The starting design is a nanobody modelled against a DUF1064 domain-containing protein, where it lies across a patch of strands and neighbouring loops.

Target sequence: MRVSARDIKAAGGLDKLLAAKGRENGTRPKPFRERREPGRMNKTEARYRDEVLEPARASGEIVDYRFEALKLRLADLTFYTPDFFVVRREFMEVVEIKGHWEDDARVKIKVAAEQYPCFKFTALRFVKGRWEQEEF

Starting nanobody: QLQLVESGGGLVQAGGSLRLSCTASGSADYMGWFRQGPGKEREFVAVIVVSDGNGYYVDSVKGRFTISRDNAKNTLYLQMNSLKSEDTAVYYCAAFAFSGNRVDIYWGKGTRVTVSS

In silico complex, binder last:
């Protein structure tokens, strides 16, 4: 599918443009991923908040956390909104929650980590009852 | 648009002290210091929570650096004691301002600190 920068800007971003056009192609083996509304957690993100982040904030282990609070520019008209911005006691962290780890998601995080070295970037998966992490 | 102006950088001998200042043109929810040493990437140094004044530090500066803020002057400080050569860097003031559920990040232009052995 071809899209222009003007089309992206008019739609309010690439994610919104693709959702509006119903971008499906014959290489998808099943229905497209469910489109998330901005500012709404999926079940896995909510689990991390409830089991890890909120208890840590309440106990003072972390200073604060926010869901989808950052809009990090990766390229012209290309942005990355991580799942969580976390203010820890020793550093600022970006946390990305993945239900399924794909190579293109890892690339986006690596690009963001290179451009924003002021943050630590952590990706998390919930696998077999445990949180597995990768740092970038 | 929030502007941040750092000052107070300079050349200092190891073991010495230096105080950095950063004046902000507007309100922020967190303010902090980051630094970039020669050939290194920018790293976190310290942050202050503006609402309660609590400061938090990277381990390598704990006990040596103190972050503070003067609310009336809207000025952030970093008192740096017992300076080491590895503290040599350009120090950047940063502000994190909330707008609804969004956080905007503002950076100063930096002030250079050189610690000579």
């Amino acid at each position: 599918m071809r899209v222009s920068a003007r089309d992206i800007k008019a739609a309010g971003g690439l994610d919104k443009l693709l959702a509006a056009k119903g971008r499906e192609n014959g290489t998808r083996p099943k229905p497209f991923r469910e489109r998330r509304e901005p500012g709404r957690m999926n079940k896995t993100e909510a689990r991390y908040r409830d089991e890890v982040l909120e208890p840590a904030r309440a106990s003072g282990e972390i200073v604060d956390y926010r869901f989808e609070a950052l809009k990090l520019r990766l390229a012209d008209l290309t942005f990355y909104t991580p799942d969580f911005f976390v203010v820890r006691r020793e550093f600022m962290e970006v946390v990305e929650i993945k239900g399924h780890w794909e190579d293109d998601a890892r690339v986006k995080i690596k690009v963001a980590a290179e451009q924003y070295p002021c943050f630590k970037f952590t990706a998390l998966r919930f696998v077999k009852g445990r949180w597995e992490q990768e740092e970038f | 648009q929030l502007q941040l102006v750092e000052s107070g950088g300079g050349l200092v001998q190891a073991g010495g002290s230096l105080r950095l200042s950063c004046t902000a043109s507007g309100s922020a929810d967190y303010m902090g210091w980051f630094r970039q040493g020669p050939g290194k990437e920018r790293e976190f140094v310290a942050v202050i929570v503006v609402s309660d004044g609590n400061g938090y530090y990277v381990d390598s500066v704990k006990g040596r650096f103190t972050i503070s803020r003067d609310n009336a002057k809207n000025t952030l400080y970093l008192q740096m004691n017992s300076l080491k050569s590895e503290d040599t860097a350009v120090y950047y003031c940063a502000a994190f301002a909330f707008s609804g559920n969004r956080v905007d990040i503002y950076w100063g232009k930096g002030t250079r600190v050189t610690v000579s052995s």

Structures and outcomes here are computed, not measured, with each effect drawn from a comparison of predicted interfaces. Residues are numbered sequentially along each chain, not by an antibody scheme.

The binder's third loop, CDR3, sets F96, V103 and I105 on a hydrophobic surface formed by target L70, F85, M92 and F119, while its F98 leans on target R66. In CDR1, Y30 hydrogen bonds to target D64. The framework takes part too: F44 and V47 meet target M92, F34 and W107 meet target C118, and K62 forms a salt bridge with target E90. All mutations are in the binder, and each mutant is built on and compared with the baseline, the best design so far.

Q: What does R102L, in CDR3, do to the starting design?

A: It is predicted to destabilize the complex. R102 rests against target K71, whereas leucine only grazes target E68 and A69, and binder F44 also loses touch with target M92. Arginine's reach may matter more here than the drawback of lying beside another positive charge.

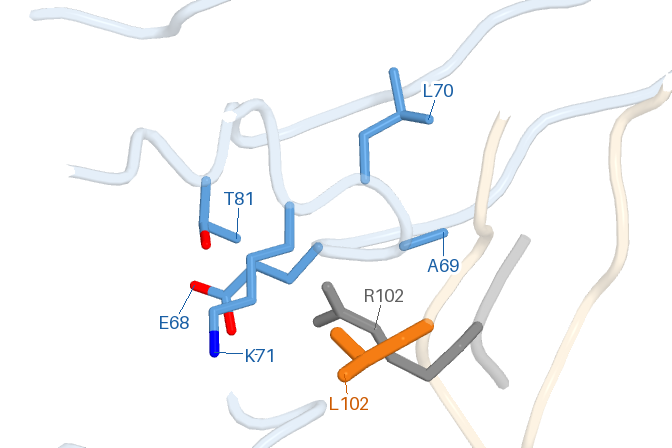
R102L is shown near target E68, A69, L70 and K71, with the old side chain gray, the new one orange and target residues blue. Only one of the repeated predictions is pictured each time, with dashes for its possible hydrogen bonds; some don't hold up in repeat predictions, and the text doesn't count them.

Q: How do A97I, S99T and R102Q fare together?

A: Computed binding goes down sharply. Neither A97 nor S99 has a steady partner beforehand, while R102 lies against target K71. The mutant cannot be placed reliably on the target, so its contacts cannot show which mutation is responsible.

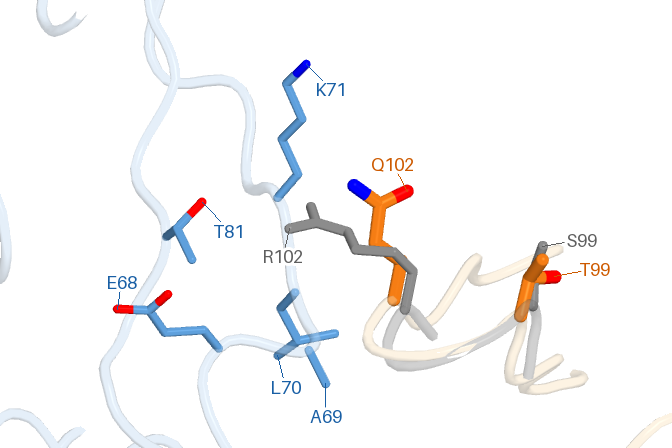
R102Q and S99T are laid onto the earlier pose near target E68, A69, L70 and K71.

Q: What about S99T alone?

A: Computed binding is essentially unchanged, and serine stays. Neither side chain engages the target steadily. The extra methyl group seems tolerated, which points to A97I, R102Q or the combination as the source of the previous loss.

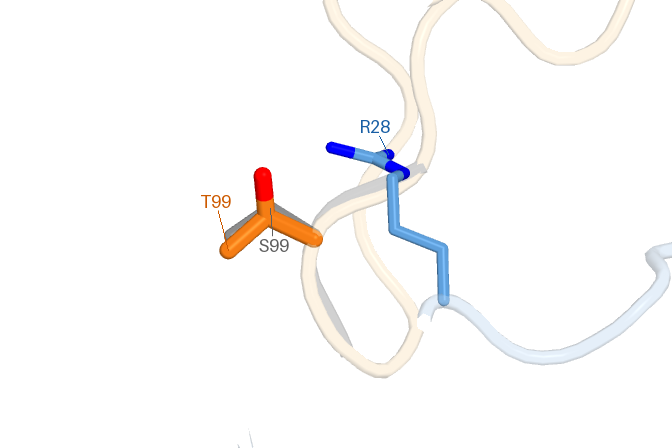
S99T appears near target R28, with the old binder laid onto the new pose.

Q: What follows from an aromatic run in CDR3, made by N101W, R102Y and V103F?

A: The mutant is predicted to destabilize the complex greatly. N101 only skims the target and R102 meets target K71, but V103 nestles against target A69, L70 and F85, with a backbone hydrogen bond to A69. No dependable binding arrangement emerges afterwards, perhaps because the rings crowd this close approach.

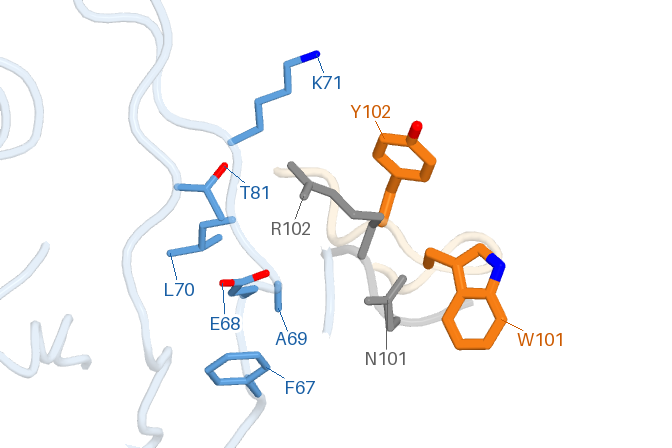
R102Y and N101W are overlaid on the earlier pose beside target F67 through K71.

Q: Suppose each binding loop takes a mutation: D29T, D52N and G100P. What happens?

A: Computed binding goes up substantially, and this mutant becomes the baseline. Positions 29 and 52 have no steady target contact before or after, and proline, like glycine, just brushes target R66. The differences lie nearby: binder F98 gains target F85 and V87, while binder Y30 trades target V87 for V63. Proline may stiffen CDR3 in a shape that seats F98 better, though removing the negative charges could also contribute.

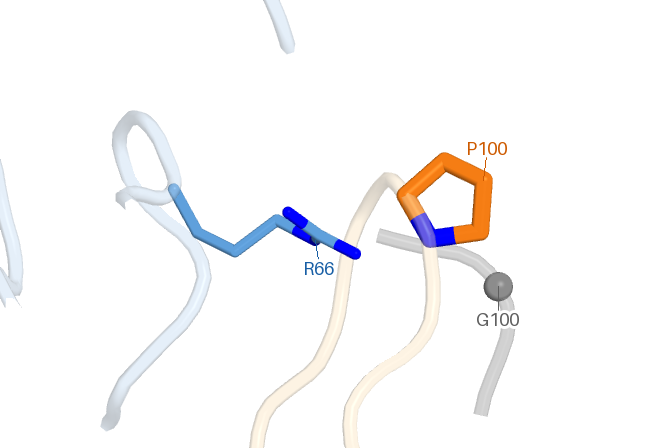
G100P is shown beside target R66, with the old binder placed on the new pose.

Q: How does this baseline respond to F98W?

A: Tryptophan is predicted to destabilize the complex strongly. It keeps phenylalanine's contacts with target R66, F85 and V87 and adds target Y65, but the baseline's backbone hydrogen bond from binder S99 to target R66 disappears. The larger ring may displace the loop, costing more than the added contact returns.

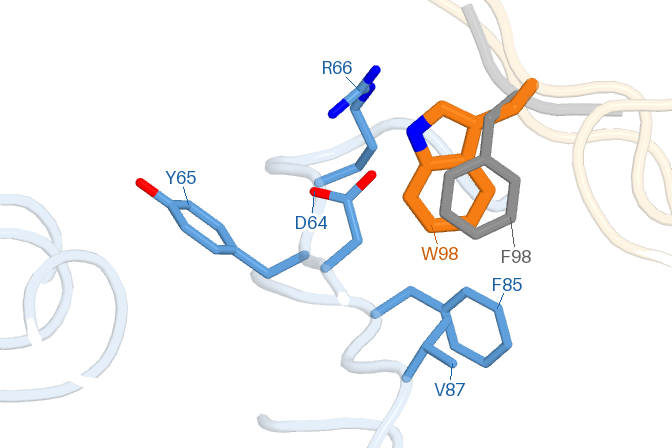
F98W is shown among target D64, Y65, R66, F85 and V87.

Q: What does V103F do by itself?

A: Computed binding falls steeply. In the baseline, valine fits against target R66, A69, L70 and F85 while its backbone pairs with A69. Phenylalanine leaves the binder without a reliable placement. Both residues are hydrophobic, so size and shape are the likely problem.

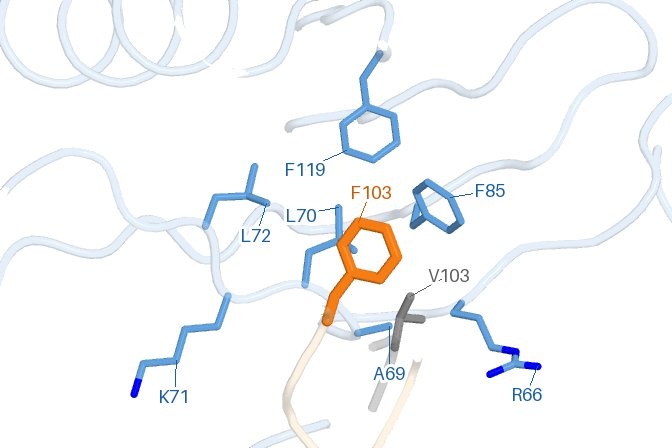
V103F is shown with target R66, A69, L70, F85 and F119.

Q: What is the effect of combining Y30W, F98L and I105T?

A: A large destabilization is predicted. Beforehand, Y30 hydrogen bonds to target D64, F98 covers target R66, F85 and V87, and I105 touches target L70 and F119. The mutant's position on the target is uncertain. Losing tyrosine's hydroxyl, phenylalanine's flat ring or isoleucine's nonpolar bulk could each be costly.

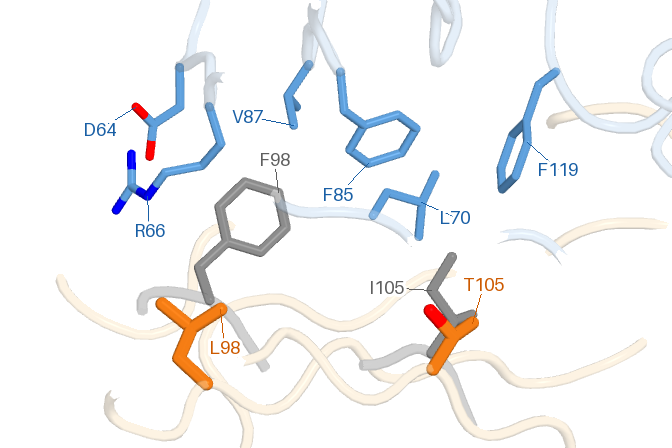
F98L and I105T are laid onto the earlier pose near target R66, L70, F85, V87 and F119.

Q: And Y30P with F96H and I105M?

A: Computed binding drops a long way, and no convincing complex is modelled. Proline cannot reproduce Y30's bond to target D64, histidine brings polarity where F96 meets target F85 and M92, and methionine is more flexible than the isoleucine on target L70 and F119. Their separate effects are unknown.

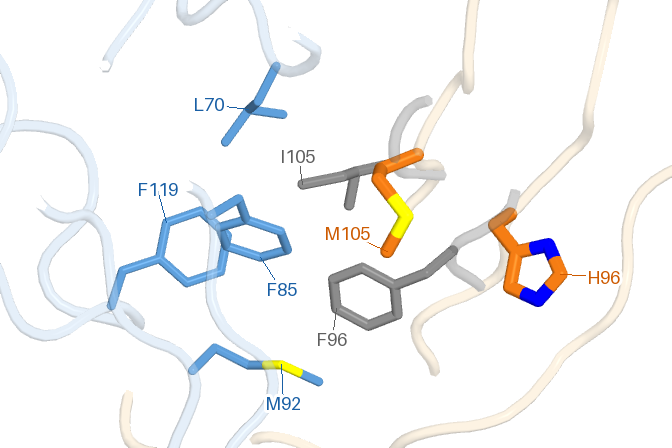
I105M and F96H are overlaid on the earlier pose among target L70, F85, M92 and F119.

Q: How does V103Y compare with the baseline?

A: It is predicted to destabilize the complex severely. Tyrosine keeps target A69 and L70 and reaches E68, but gives up R66 and F85, and the backbone hydrogen bond moves from target A69 to K71. Binder F98 loses target V87, and binder S99 its bond to R66. Despite some new contacts elsewhere, the loop seems to accommodate the ring only by slipping out of register.

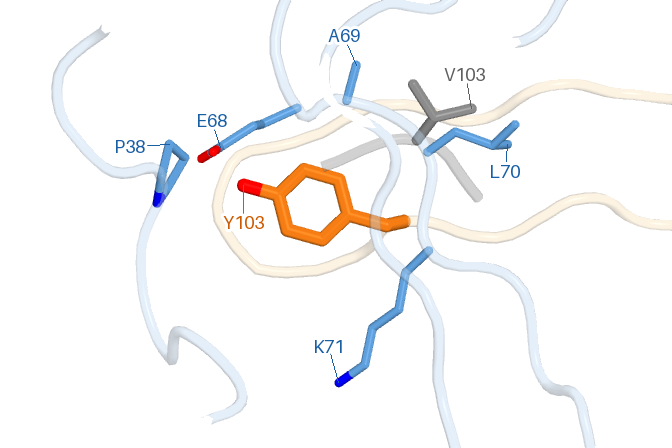
V103Y appears near target E68, A69, L70 and K71, with the old binder laid onto the new pose.

Q: What if N52D and P100G restore their starting residues, alongside R102K?

A: Computed binding goes down by a wide margin. Position 52 still lacks a steady partner, glycine loses proline's faint touch on target R66, and lysine grazes target A69 as arginine does. Elsewhere, binder F98 leaves target V87, binder Y30 returns from target V63 to V87, and the S99 backbone bond is lost. This fits a shaping role for P100 without isolating it.

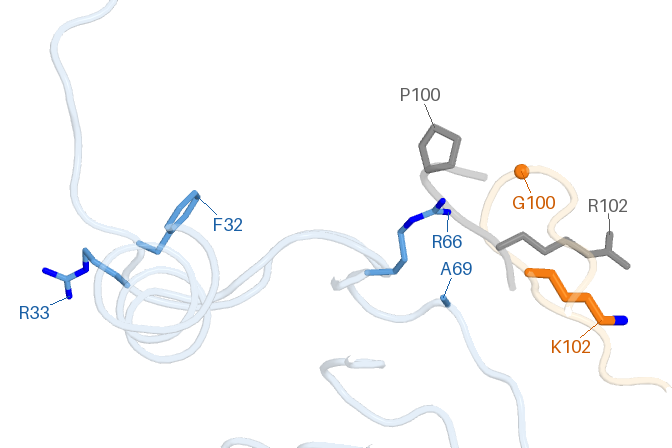
R102K and P100G are shown with target F32, R33, R66 and A69.

Q: What comes of N101P, which puts a proline next to P100?

A: The complex is predicted to be much less stable. Either residue only skims target E68 and A69, yet binder Y30 loses target V63, binder F98 loses target V87, and binder S99 no longer bonds to target R66. Proline here probably imposes a backbone shape that fits less well.

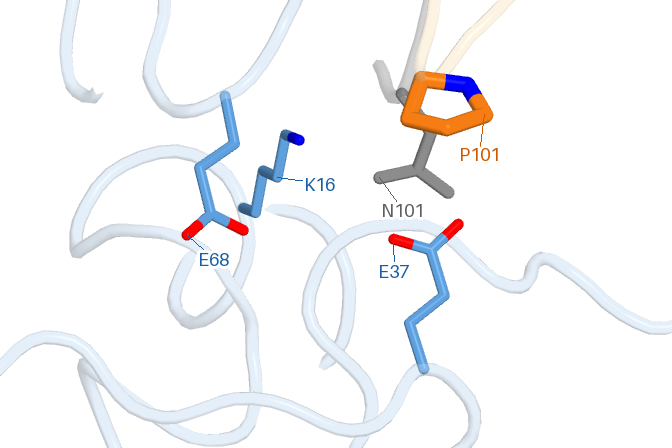
N101P appears with target K16, E37 and E68, with the old binder placed on the new pose.

Q: And S99P, on the other side of P100?

A: Computed binding declines sharply. The backbone hydrogen bond to target R66 gives way to a glancing contact, while binder V103 loses R66 and binder F98 loses target V87. Proline restricts the backbone and lacks an amide hydrogen. Since threonine is tolerated in the starting design, the backbone may matter more here than the side chain.

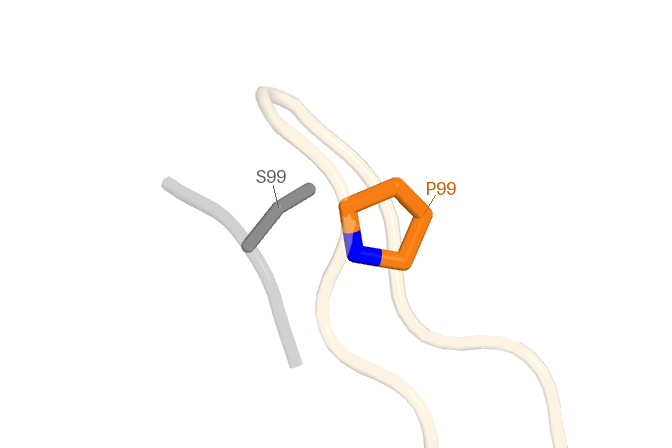
S99P is shown with no target residue close enough to draw.

Q: What results from Y30N, Y56Q and N101V?

A: Together they are predicted to destabilize the complex greatly. Y30 lies on target V63 and D64, Y56 at the end of CDR2 lies on target V63 and R89, and N101 hardly touches the target. The mutant has no trustworthy placement, plausibly because smaller polar residues cannot replace the rings around V63.

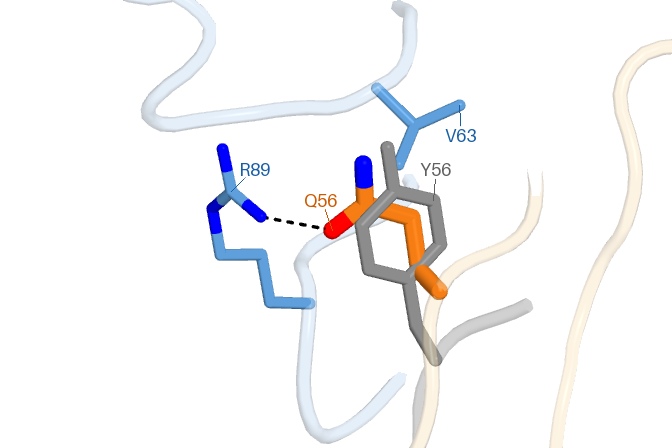
Y56Q is shown beside target V63 and R89.

Q: How does CDR3 take F98N, P100Y and I105D?

A: Computed binding plunges, leaving the bound arrangement unresolved. Asparagine replaces the ring on target R66, F85 and V87, tyrosine removes proline's constraint, and aspartate puts a charge where isoleucine meets target L70 and F119. Burying polar groups on this greasy surface is probably unfavourable, although no single mutation can be blamed.

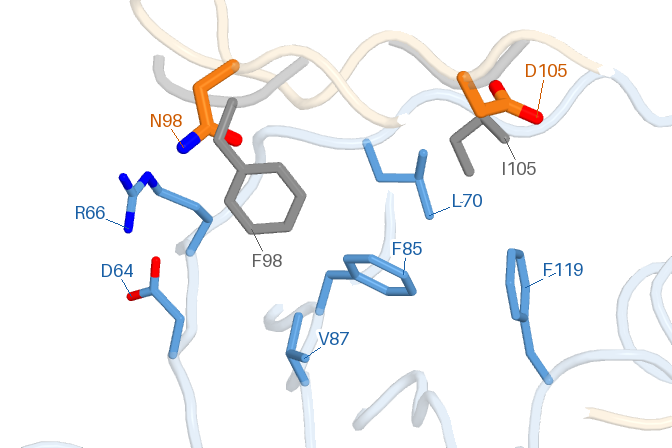
F98N and I105D are laid onto the earlier pose near target R66, L70, F85, V87 and F119.

Q: Where do Y30T, Y56F and R102K leave the design?

A: Its computed binding falls far below the baseline's, and it cannot be positioned with confidence. Y56F keeps a ring at the position facing target V63 and R89, and R102K keeps a positive charge near target A69. Y30T is the most drastic change, as threonine may not reach target D64, but it remains only a suspect.

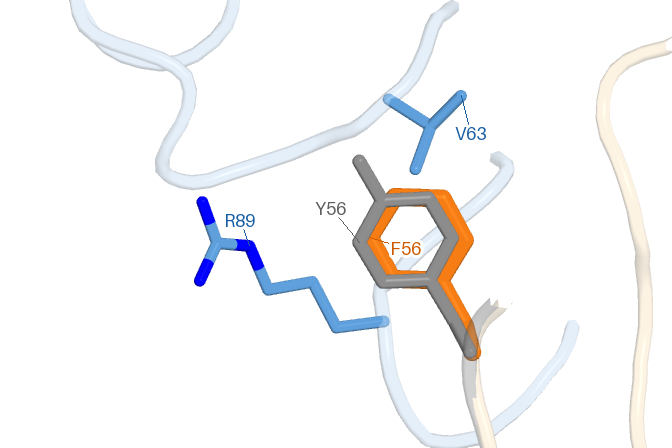
Y56F is overlaid on the earlier pose beside target V63 and R89.

Q: What happens with Y56V, N101Q and R102A?

A: This mutant is predicted to destabilize the complex heavily. Valine keeps Y56's partners, target V63 and R89, and adds V87. Position 101 loses its light contacts, and position 102 brushes target K71 instead of A69. The binder shifts and gains some contacts, but its Y30, R42 and F98 part from target V63, C118 and V87, respectively. The altered seating may explain the loss.

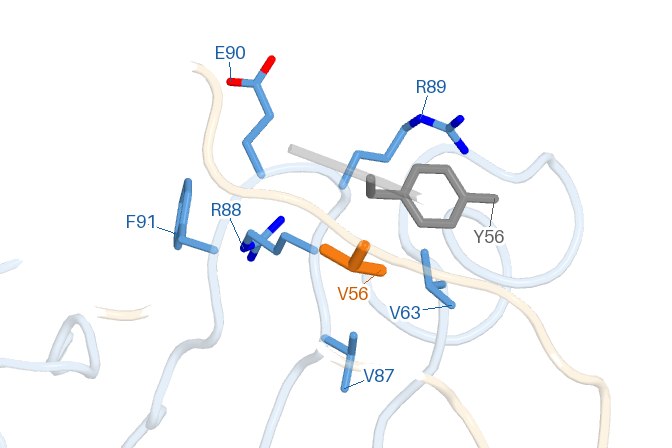
Y56V is shown with target V63 and V87 through F91.

Q: What does N54D, in CDR2, do?

A: It is predicted to stabilize the complex and joins the baseline. Neither asparagine nor aspartate touches the target steadily, so contacts do not explain the gain. Longer-range electrostatics or an effect on loop shape is possible.

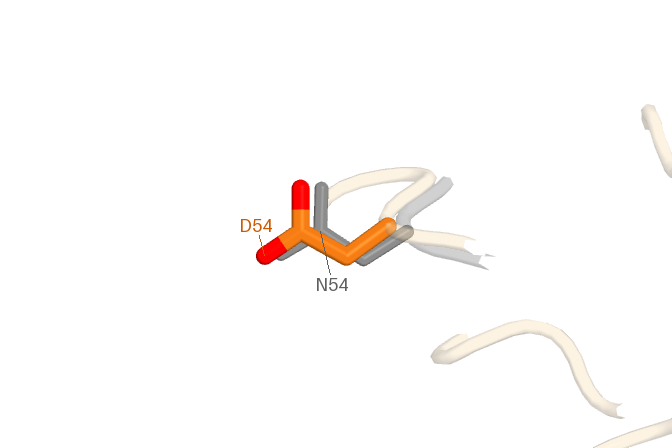
N54D is shown with no target residue near enough to draw.

The best design overall carries D29T, D52N, N54D and G100P. Its interface is confidently predicted, and its computed binding is far above that of the start.

Final nanobody: QLQLVESGGGLVQAGGSLRLSCTASGSATYMGWFRQGPGKEREFVAVIVVSNGDGYYVDSVKGRFTISRDNAKNTLYLQMNSLKSEDTAVYYCAAFAFSPNRVDIYWGKGTRVTVSS

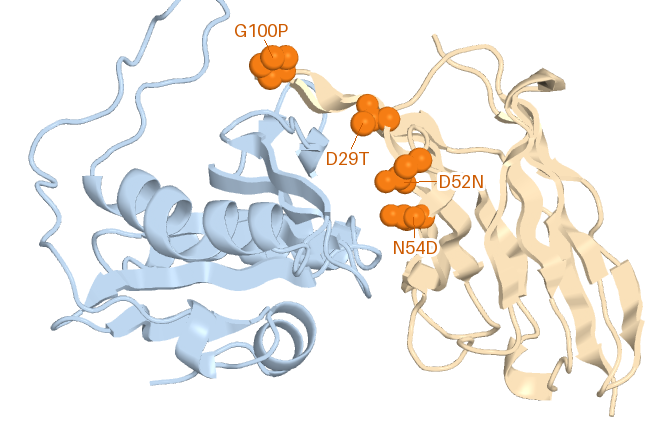
The whole final complex is shown with the target pale blue, the binder pale orange and the side chains that differ from the start as orange spheres.

Against this target, the predictions favor a closely fitted hydrophobic CDR3. That means phenylalanine at binder 96 on target F85 and M92, phenylalanine at 98 across target R66, F85 and V87, a compact valine at 103 whose backbone pairs with target A69, and isoleucine at 105 on target L70 and F119. Binder Y30 and Y56 flank target V63, with Y30 bonding to target D64. The evidence for positions 30, 56, 96 and 105 comes only from contacts and combined mutations, and the framework contacts with target E90, M92 and C118 are retained but untested.

The predictions also favor a loop shape that lets the backbone of binder S99 bond to target R66, with proline at 100 as a likely aid alongside T29 and N52. They prefer aspartate to asparagine at 54, and arginine to leucine at 102. They disfavor a larger ring at 98, aromatic residues at 103, proline at 99 or 101, and combinations that put polar or charged side chains on the target's hydrophobic patch.